The target is a VOC family protein from an Acidimicrobiia bacterium.

Target sequence: MAVDHTGVMFTSEDTVEILSCMEDLAVRGDGRGWLNLLPWVEDEDRPPTSPLGRMFSARGPEIPQATWVPQHRRGRSTVRATIGISHPTGRFAVRRLAENGVHVPQAWTVRQDHVRRGLVFELPDGVGAAEVLRFLMAATEVLSGVATDGRWVADIAVQRGSRRG

Starting minibinder sequence: QNYMYIIMAILNSGDFTIEEIKELMDEMIKEDNYFYLTLFLFQIFSDEEISEEFKEELKKLVKEFAKKDEDIKEYYEEYLER

Here is the predicted structure of the unmutated complex.
Amino acid sequence: MAVDHTGVMFTSEDTVEILSCMEDLAVRGDGRGWLNLLPWVEDEDRPPTSPLGRMFSARGPEIPQATWVPQHRRGRSTVRATIGISHPTGRFAVRRLAENGVHVPQAWTVRQDHVRRGLVFELPDGVGAAEVLRFLMAATEVLSGVATDGRWVADIAVQRGSRRG
Amino acid sequence: QNYMYIIMAILNSGDFTIEEIKELMDEMIKEDNYFYLTLFLFQIFSDEEISEEFKEELKKLVKEFAKKDEDIKEYYEEYLER
Repeated sequence: MAVDHTGVMFTSEDTVEILSCMEDLAVRGDGRGWLNLLPWVEDEDRPPTSPLGRMFSARGPEIPQATWVPQHRRGRSTVRATIGISHPTGRFAVRRLAENGVHVPQAWTVRQDHVRRGLVFELPDGVGAAEVLRFLMAATEVLSGVATDGRWVADIAVQRGSRRG
Repeated sequence: QNYMYIIMAILNSGDFTIEEIKELMDEMIKEDNYFYLTLFLFQIFSDEEISEEFKEELKKLVKEFAKKDEDIKEYYEEYLER
């Protein structure tokens, strides 16, 4: 199974390119595309990874990683969009977001808010790429174990392969 | 670890088995990757094209993991015992 990856570097002040890419993923609607998003961190500023660090804490990575799987069709059904954030800040991420002015829309379903399993939402029909991106950037900044400065790295992934038979 | 492509490949293949899912779950637990493990489970259980018979078999598998893993136990009790 081949997956095409496209890297997009952008800033919180210039999101035109990444929004275009996200809109293209949403239009595909075939379940073969997704986004990974994380804050850009210089190699010198990354938390050290030592052999002791391989024992891994009960928490997620210090540099959080967000994932968006757009709404898509599967056979005759529609699968709602999912977003997730793997983050190091522990349990009660939704509360922590609210305390920092990041409010989860009431129409979104909180599927998971857990110290090791991370933060996962299911989105209702019709949530656009711009709203998703704004939320992911805001939430990721709050849930980061490292300082962020508004620079971002996105991985736009599209799977090529055989159709379901 | 980029388990997302494996998850999507399995879902899109239409030719996955409980044994393949078990092997993937074992790998994710070994890697301490509960984020992608539970994201995978949510994708399967929300997919109406996957048979209820298969979902029931999968629930039994997850229940067996829950006996020996507290994070899976919490997931099972919250979402699959209903």

All structures and effects on binding described here come from a computer model, not from measurement.

## Mutant 1: F42I and Y79V

In the binder, F42 on helix 3 packs against target R111 and Q112, while Y79 on helix 5 rests on R111 and hydrogen-bonds to its backbone. With both changed, predicted affinity is essentially unchanged, so the starting design remains the reference. I42 keeps the old contacts and adds target V120, whereas V79 loses the hydrogen bond and only grazes R111 and R117. A gain may offset a loss, or neither change may matter much.

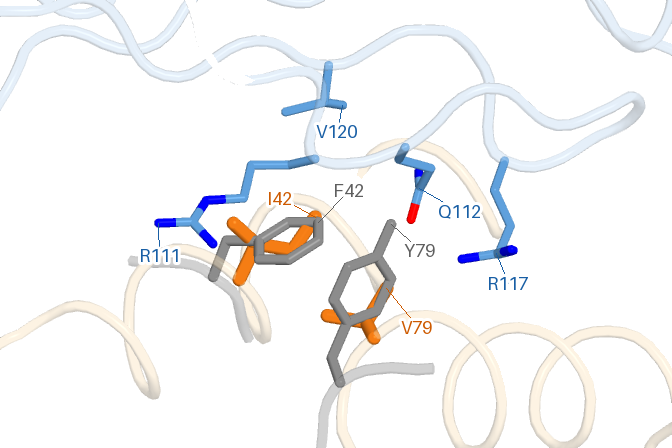
F42I and Y79V near target R111, Q112, R117 and V120, with old side chains in gray, new ones in orange and target residues in blue. In every panel, a dashed line is a polar contact in that particular model; the text counts only contacts that most of the models share.

## Mutant 2: Y79H

Binder Y79, with its packing and backbone hydrogen bond at target R111, now changes alone. The calculation favors histidine, and this mutant becomes the reference. H79 keeps both interactions with a smaller ring. On helix 1, binder Y5 gains a hydrogen bond to the backbone of target M1 and binder M4 loses contact with target V69, but nothing in the contacts clearly explains the gain.

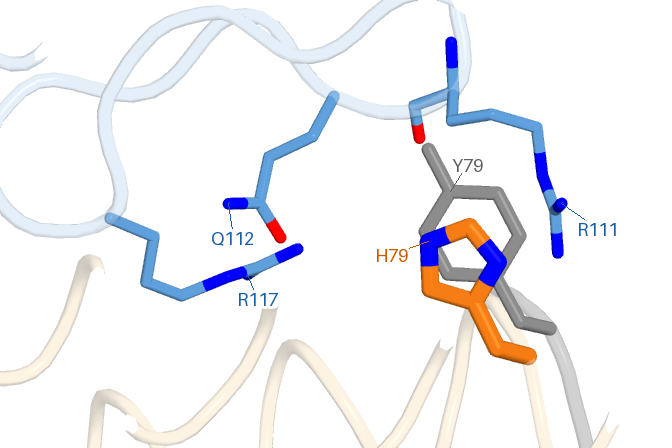
Y79H with target R111, Q112 and R117.

## Mutant 3: Y5Q and D32G

Binder Y5 lies against target V3 and W34 and bonds to the M1 backbone; D32, in a binder loop, forms a salt bridge with target R116. Predicted affinity increases greatly, and both changes enter the reference. Q5 stays on V3 and hydrogen-bonds to target H5, while G32 makes no stable contact. The slimmer, polar glutamine may suit this strand better, or glycine may relax the loop, but the credit cannot be divided.

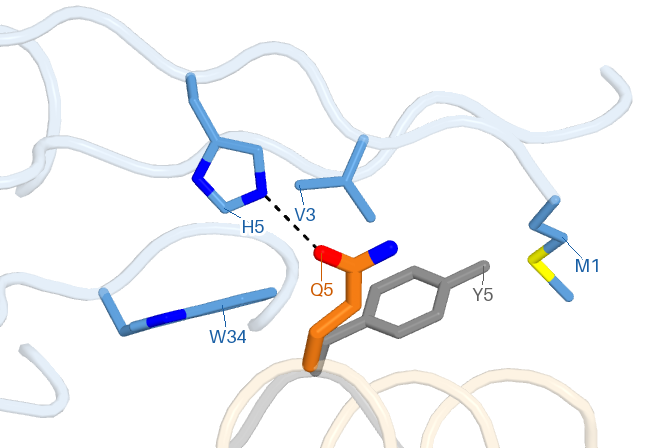
Y5Q with target M1, V3, H5 and W34.

## Mutant 4: N12S

On binder helix 1, N12 hydrogen-bonds to target R74, Q159 and the backbone of G31. Serine makes the design much less likely to bind, by the model, and is not kept. S12 holds on to Q159 alone. An asparagine amide can donate and accept hydrogen bonds through separate atoms, and a short hydroxyl probably cannot span the same partners.

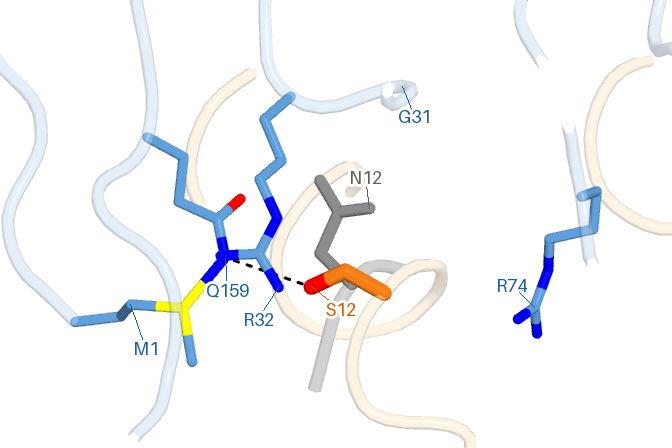
N12S with target M1, G31, R32, R74 and Q159.

## Mutant 5: E48Y

E48, in a binder loop, touches target S77 and hydrogen-bonds to it. The calculation is about indifferent to tyrosine here, and the reference stands. Y48 still leans on S77 but makes no hydrogen bond. That bond seems to be worth little, perhaps because neighboring binder E49 also bonds to S77.

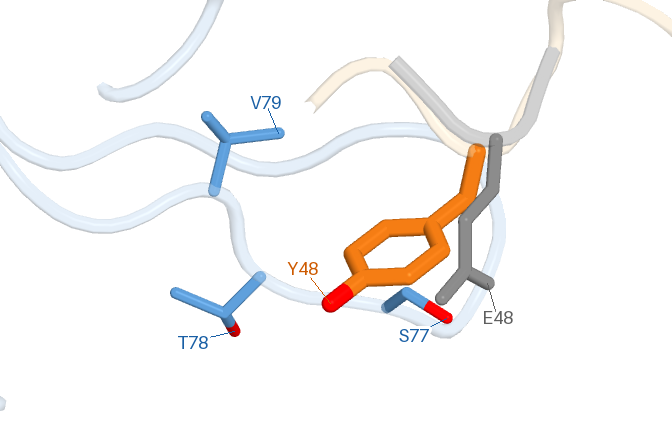
E48Y with target S77, T78 and V79.

## Mutant 6: E74R

Binder E74, on helix 5, hydrogen-bonds to target H114. Arginine is predicted to diminish binding sharply, so the glutamate stays. The new side chain loses H114 and only brushes target R117. It also puts a positive charge by a patch carrying target R111, R116 and R117, so repulsion probably compounds the lost bond.

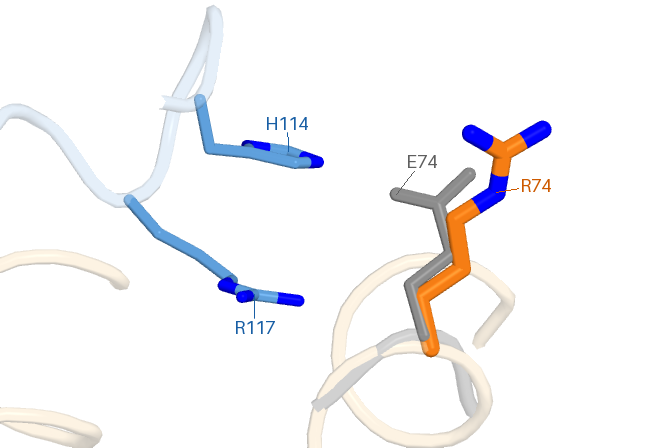
E74R with target H114 and R117.

## Mutant 7: E48R

The binder glutamate that bonds to target S77 now has its charge reversed. Predicted affinity holds about level, and the reference keeps E48. Like tyrosine, R48 packs against S77 without a hydrogen bond. The same substitution is costly at binder position 74, which suggests that the effect of a charge depends on its immediate surroundings.

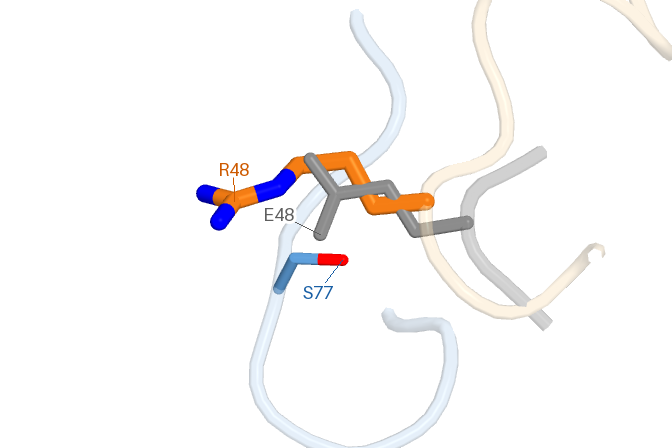
E48R with target S77.

## Mutant 8: M8Y and Q43D

Binder M8 on helix 1 sits against target W34, and Q43 on helix 3 hydrogen-bonds to target T82. The pair is strongly disfavored by the calculation and is dropped. Y8 contacts both W34 and V69 of the target, while D43 trades T82 for a salt bridge with target R74. These look like gains, but the rigid ring may fit poorly, or the aspartate may compete with binder N12 and D47 for R74. Either change could be responsible.

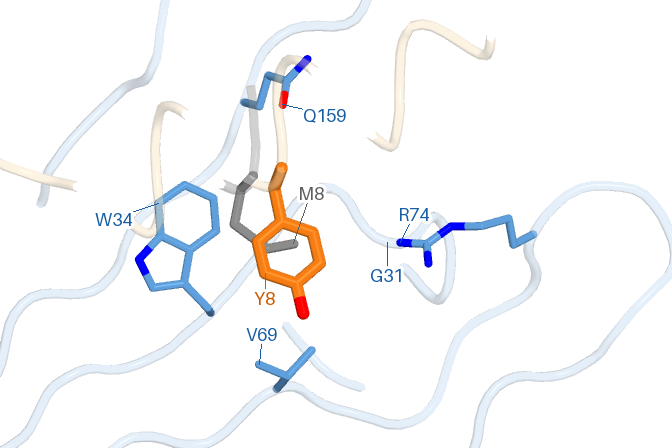
M8Y with target G31, W34, V69, R74 and Q159.

## Mutant 9: F35K

F35, on binder helix 3, lies across target G84, I85 and S86 and reaches R117 and V120. With lysine, predicted affinity decreases steeply, and the reference is retained. K35 still covers G84 through S86 and hydrogen-bonds to target T67 and the Q65 backbone, but lets go of R117 and V120. Glycine leaves a strand surface open for a flat ring, and the new bonds probably cannot repay the lost packing and the cost of burying a charge.

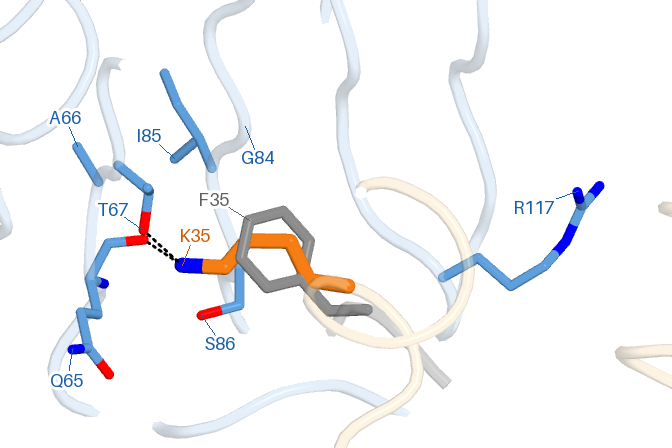
F35K with target Q65, A66, T67, G84, I85, S86 and R117.

## Mutant 10: M4L

Near the start of binder helix 1, M4 packs against target W34 and T67. Leucine is disfavored by the calculation, so methionine remains. L4 keeps W34 but loses T67. Both residues are hydrophobic, and the likely difference is shape: the longer, unbranched methionine can thread farther across the target's strands.

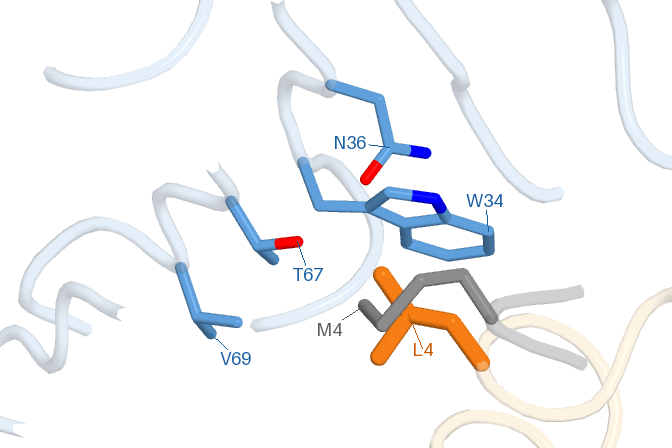
M4L with target W34, N36, T67 and V69.

## Mutant 11: F42N and H79N

Binder F42 rests on target R111, Q112 and V120 in the reference, and H79 packs on R111 and bonds to its backbone. By the model, the double mutant is far less likely to bind, and neither change is adopted. N42 hydrogen-bonds to R111 and Q112 but leaves V120, while N79 scarcely reaches R111 and R117. Mutant 1 also gives up the bond at position 79 without a net cost, which hints that losing hydrophobic bulk at 42 matters, though no mutant isolates it.

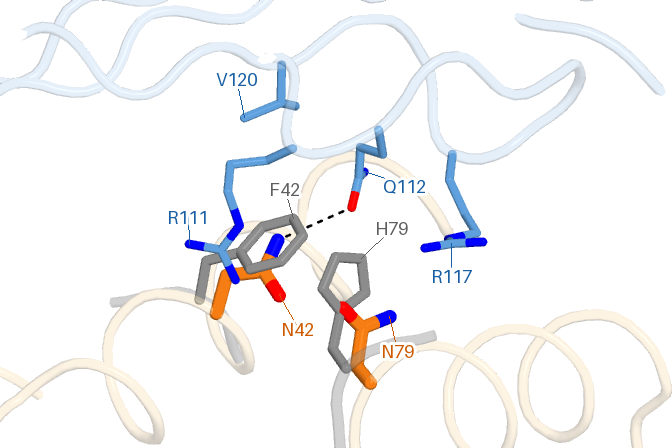
F42N and H79N with target R111, Q112, R117 and V120.

## Mutant 12: N12A

Alanine replaces the binder amide that links target G31, R74 and Q159. Predicted affinity decreases markedly, and N12 is retained. A12 makes only glancing contact with target R32, R74 and Q159, with no hydrogen bonds. Alanine is usually comfortable in a helix, so the missing polar network is the likelier cause, as with serine.

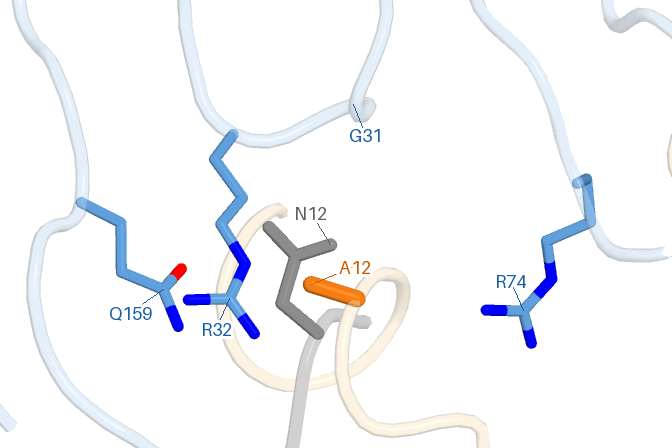
N12A with target G31, R32, R74 and Q159.

## Mutant 13: A9V

A9, on binder helix 1, only just reaches target Q159 in the reference. Valine is predicted to boost binding and is carried into the new reference. V9 lightly touches target M1, V3 and Q159, while binder Q5 now packs on target W34 and binder M8 on target V69. A little extra bulk may seat the helix better, although the Q5 contact also appears in many disfavored mutants and explains little by itself.

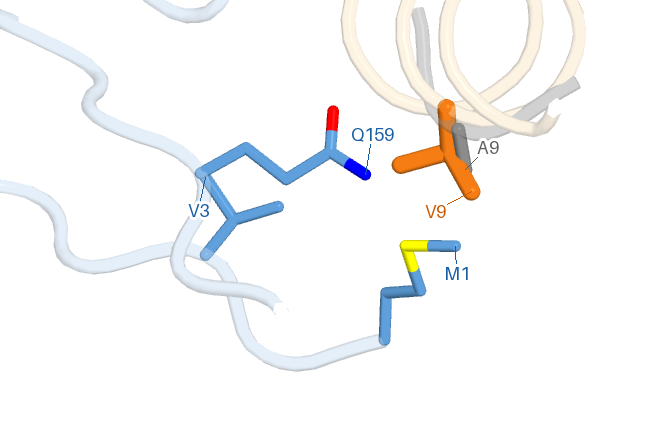
A9V with target M1, V3 and Q159.

## Mutant 14: Y75E

Binder Y75, on helix 5, packs against target R117. The calculation heavily disfavors glutamate, leaving the reference as it is. E75 still touches R117 and even forms a salt bridge, but binder F42 shifts from target Q112 toward T82 and E122. The ring may both shield the arginine and support the binder's own packing, while another acid would crowd binder E74 and E78.

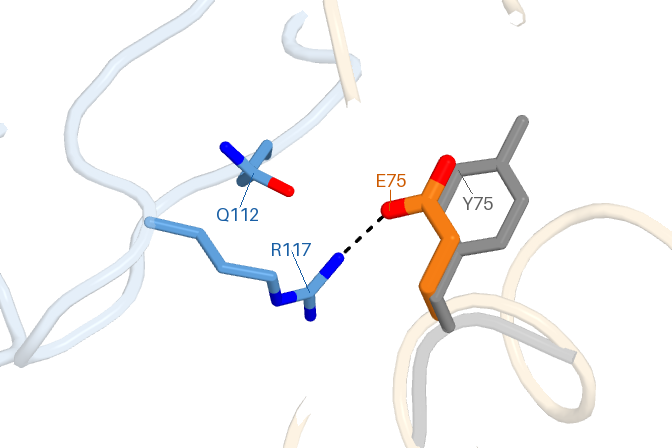
Y75E with target Q112 and R117.

## Mutant 15: N12T

Binder N12, still bonded to target G31, R74 and Q159, changes to threonine. The mutant is less likely to bind, by the model, and is set aside. T12 keeps the bond to Q159 and packs against target R32. That packing may be why the penalty is milder than with serine or alanine, though those were made on an earlier reference. None of them bridges to G31 and R74.

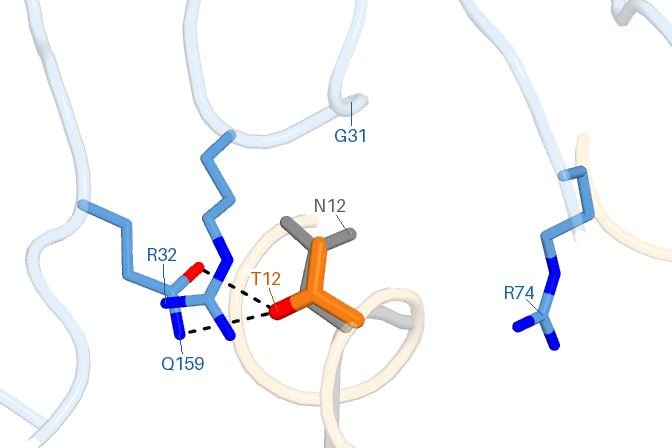
N12T with target G31, R32, R74 and Q159.

## Mutant 16: F35S

Serine takes the place of the binder ring that covers target G84 through S86, R117 and V120. This is predicted to diminish binding severely, so F35 stays. The model cannot place the binder with confidence, and no new contacts can be assigned. Removing so much nonpolar surface plausibly takes away an anchor of the interface.

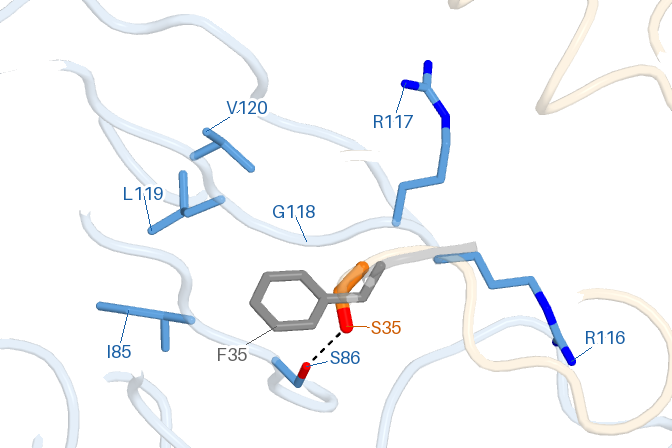
F35S with target I85, S86, R116, R117, G118, L119 and V120.

## Mutant 17: F35K

Lysine again replaces the binder phenylalanine lying over target G84 through S86, this time in the reference carrying V9. Predicted affinity once more decreases greatly, and the change is discarded. K35 makes the same bonds to target T67 and the Q65 backbone and again loses R117 and V120; binder Y36 also loses its bond to Q65. The repeat suggests a preference belonging to this site, whether binder position 9 is alanine or valine.

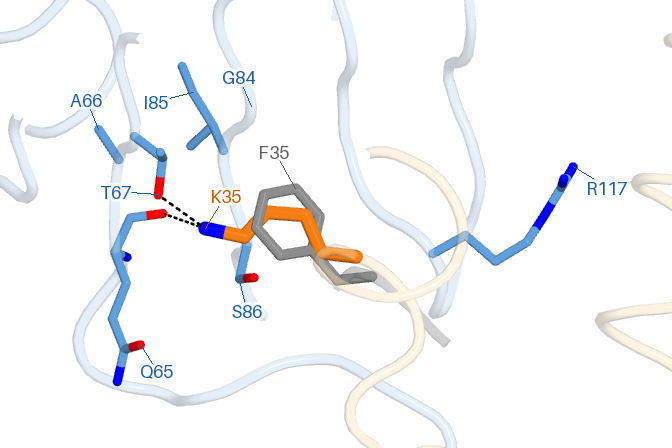
F35K with target Q65, A66, T67, G84, I85, S86 and R117.

## Mutant 18: V9Y

Binder V9 makes light contact with target M1, V3 and Q159. Tyrosine is disfavored by the calculation, and valine is kept. Y9 packs against M1, but binder M8 loses target V69. Since valine is preferred to both alanine and tyrosine, the position seems to suit moderate bulk, with a large ring perhaps nudging helix 1 out of place.

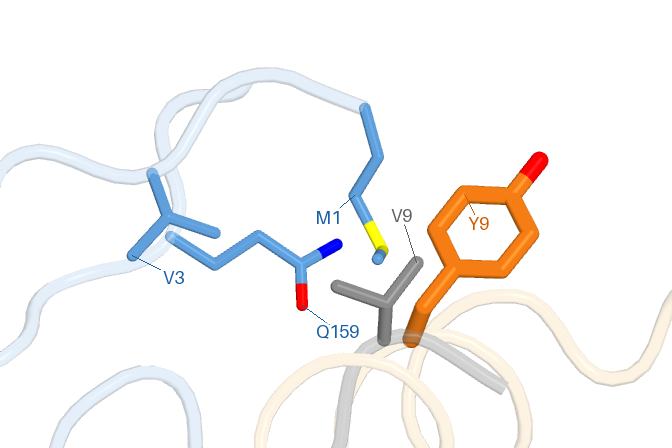
V9Y with target M1, V3 and Q159.

## What the target wants

The best design is mutant 13, which carries Y5Q, A9V, D32G and Y79H. It has a confidently modelled interface and much higher predicted affinity than the starting design.

Final sequence: QNYMQIIMVILNSGDFTIEEIKELMDEMIKEGNYFYLTLFLFQIFSDEEISEEFKEELKKLVKEFAKKDEDIKEYYEEHLER

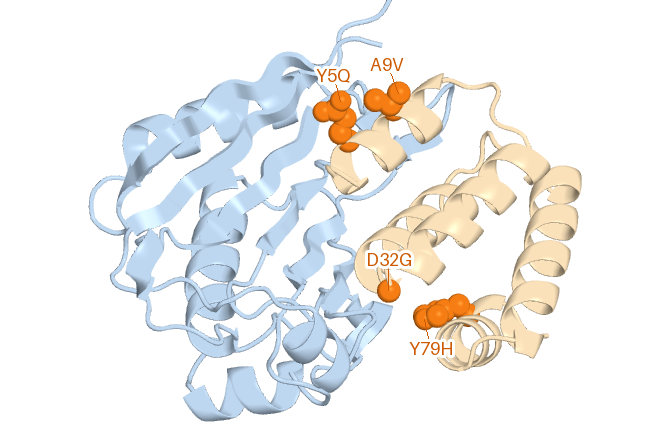
The final complex, with the target in pale blue, the binder in pale orange and the side chains that differ from the start as orange spheres.

On binder helix 3, the predictions favor the aromatic ring of F35 over target G84 through S86, reaching R117 and V120. They probably also favor a hydrophobic residue at binder position 42, against target R111, Q112 and V120, though it was only changed together with position 79.

On helix 1, they favor asparagine at 12 to bridge target G31, R74 and Q159, flexible methionine at 4 against target W34 and T67, and a modest hydrophobe such as valine at 9. Glutamine at 5 and glycine at loop position 32 are supported only as a pair, and M8 and Q43 are likewise only shown to be preferred together.

On helix 5, the predictions favor glutamate at 74 for target H114, tyrosine at 75 against target R117, and histidine over tyrosine at 79 beside target R111. Loop position 48 is permissive, accepting acidic, basic or aromatic side chains.

The changes to avoid, by the model, are shortening binder N12, putting a positive charge at 74, adding a large ring at 9, and exchanging the rings at 35 and 75 for polar or charged groups. A new hydrogen bond or salt bridge on this target does not reliably make up for lost packing.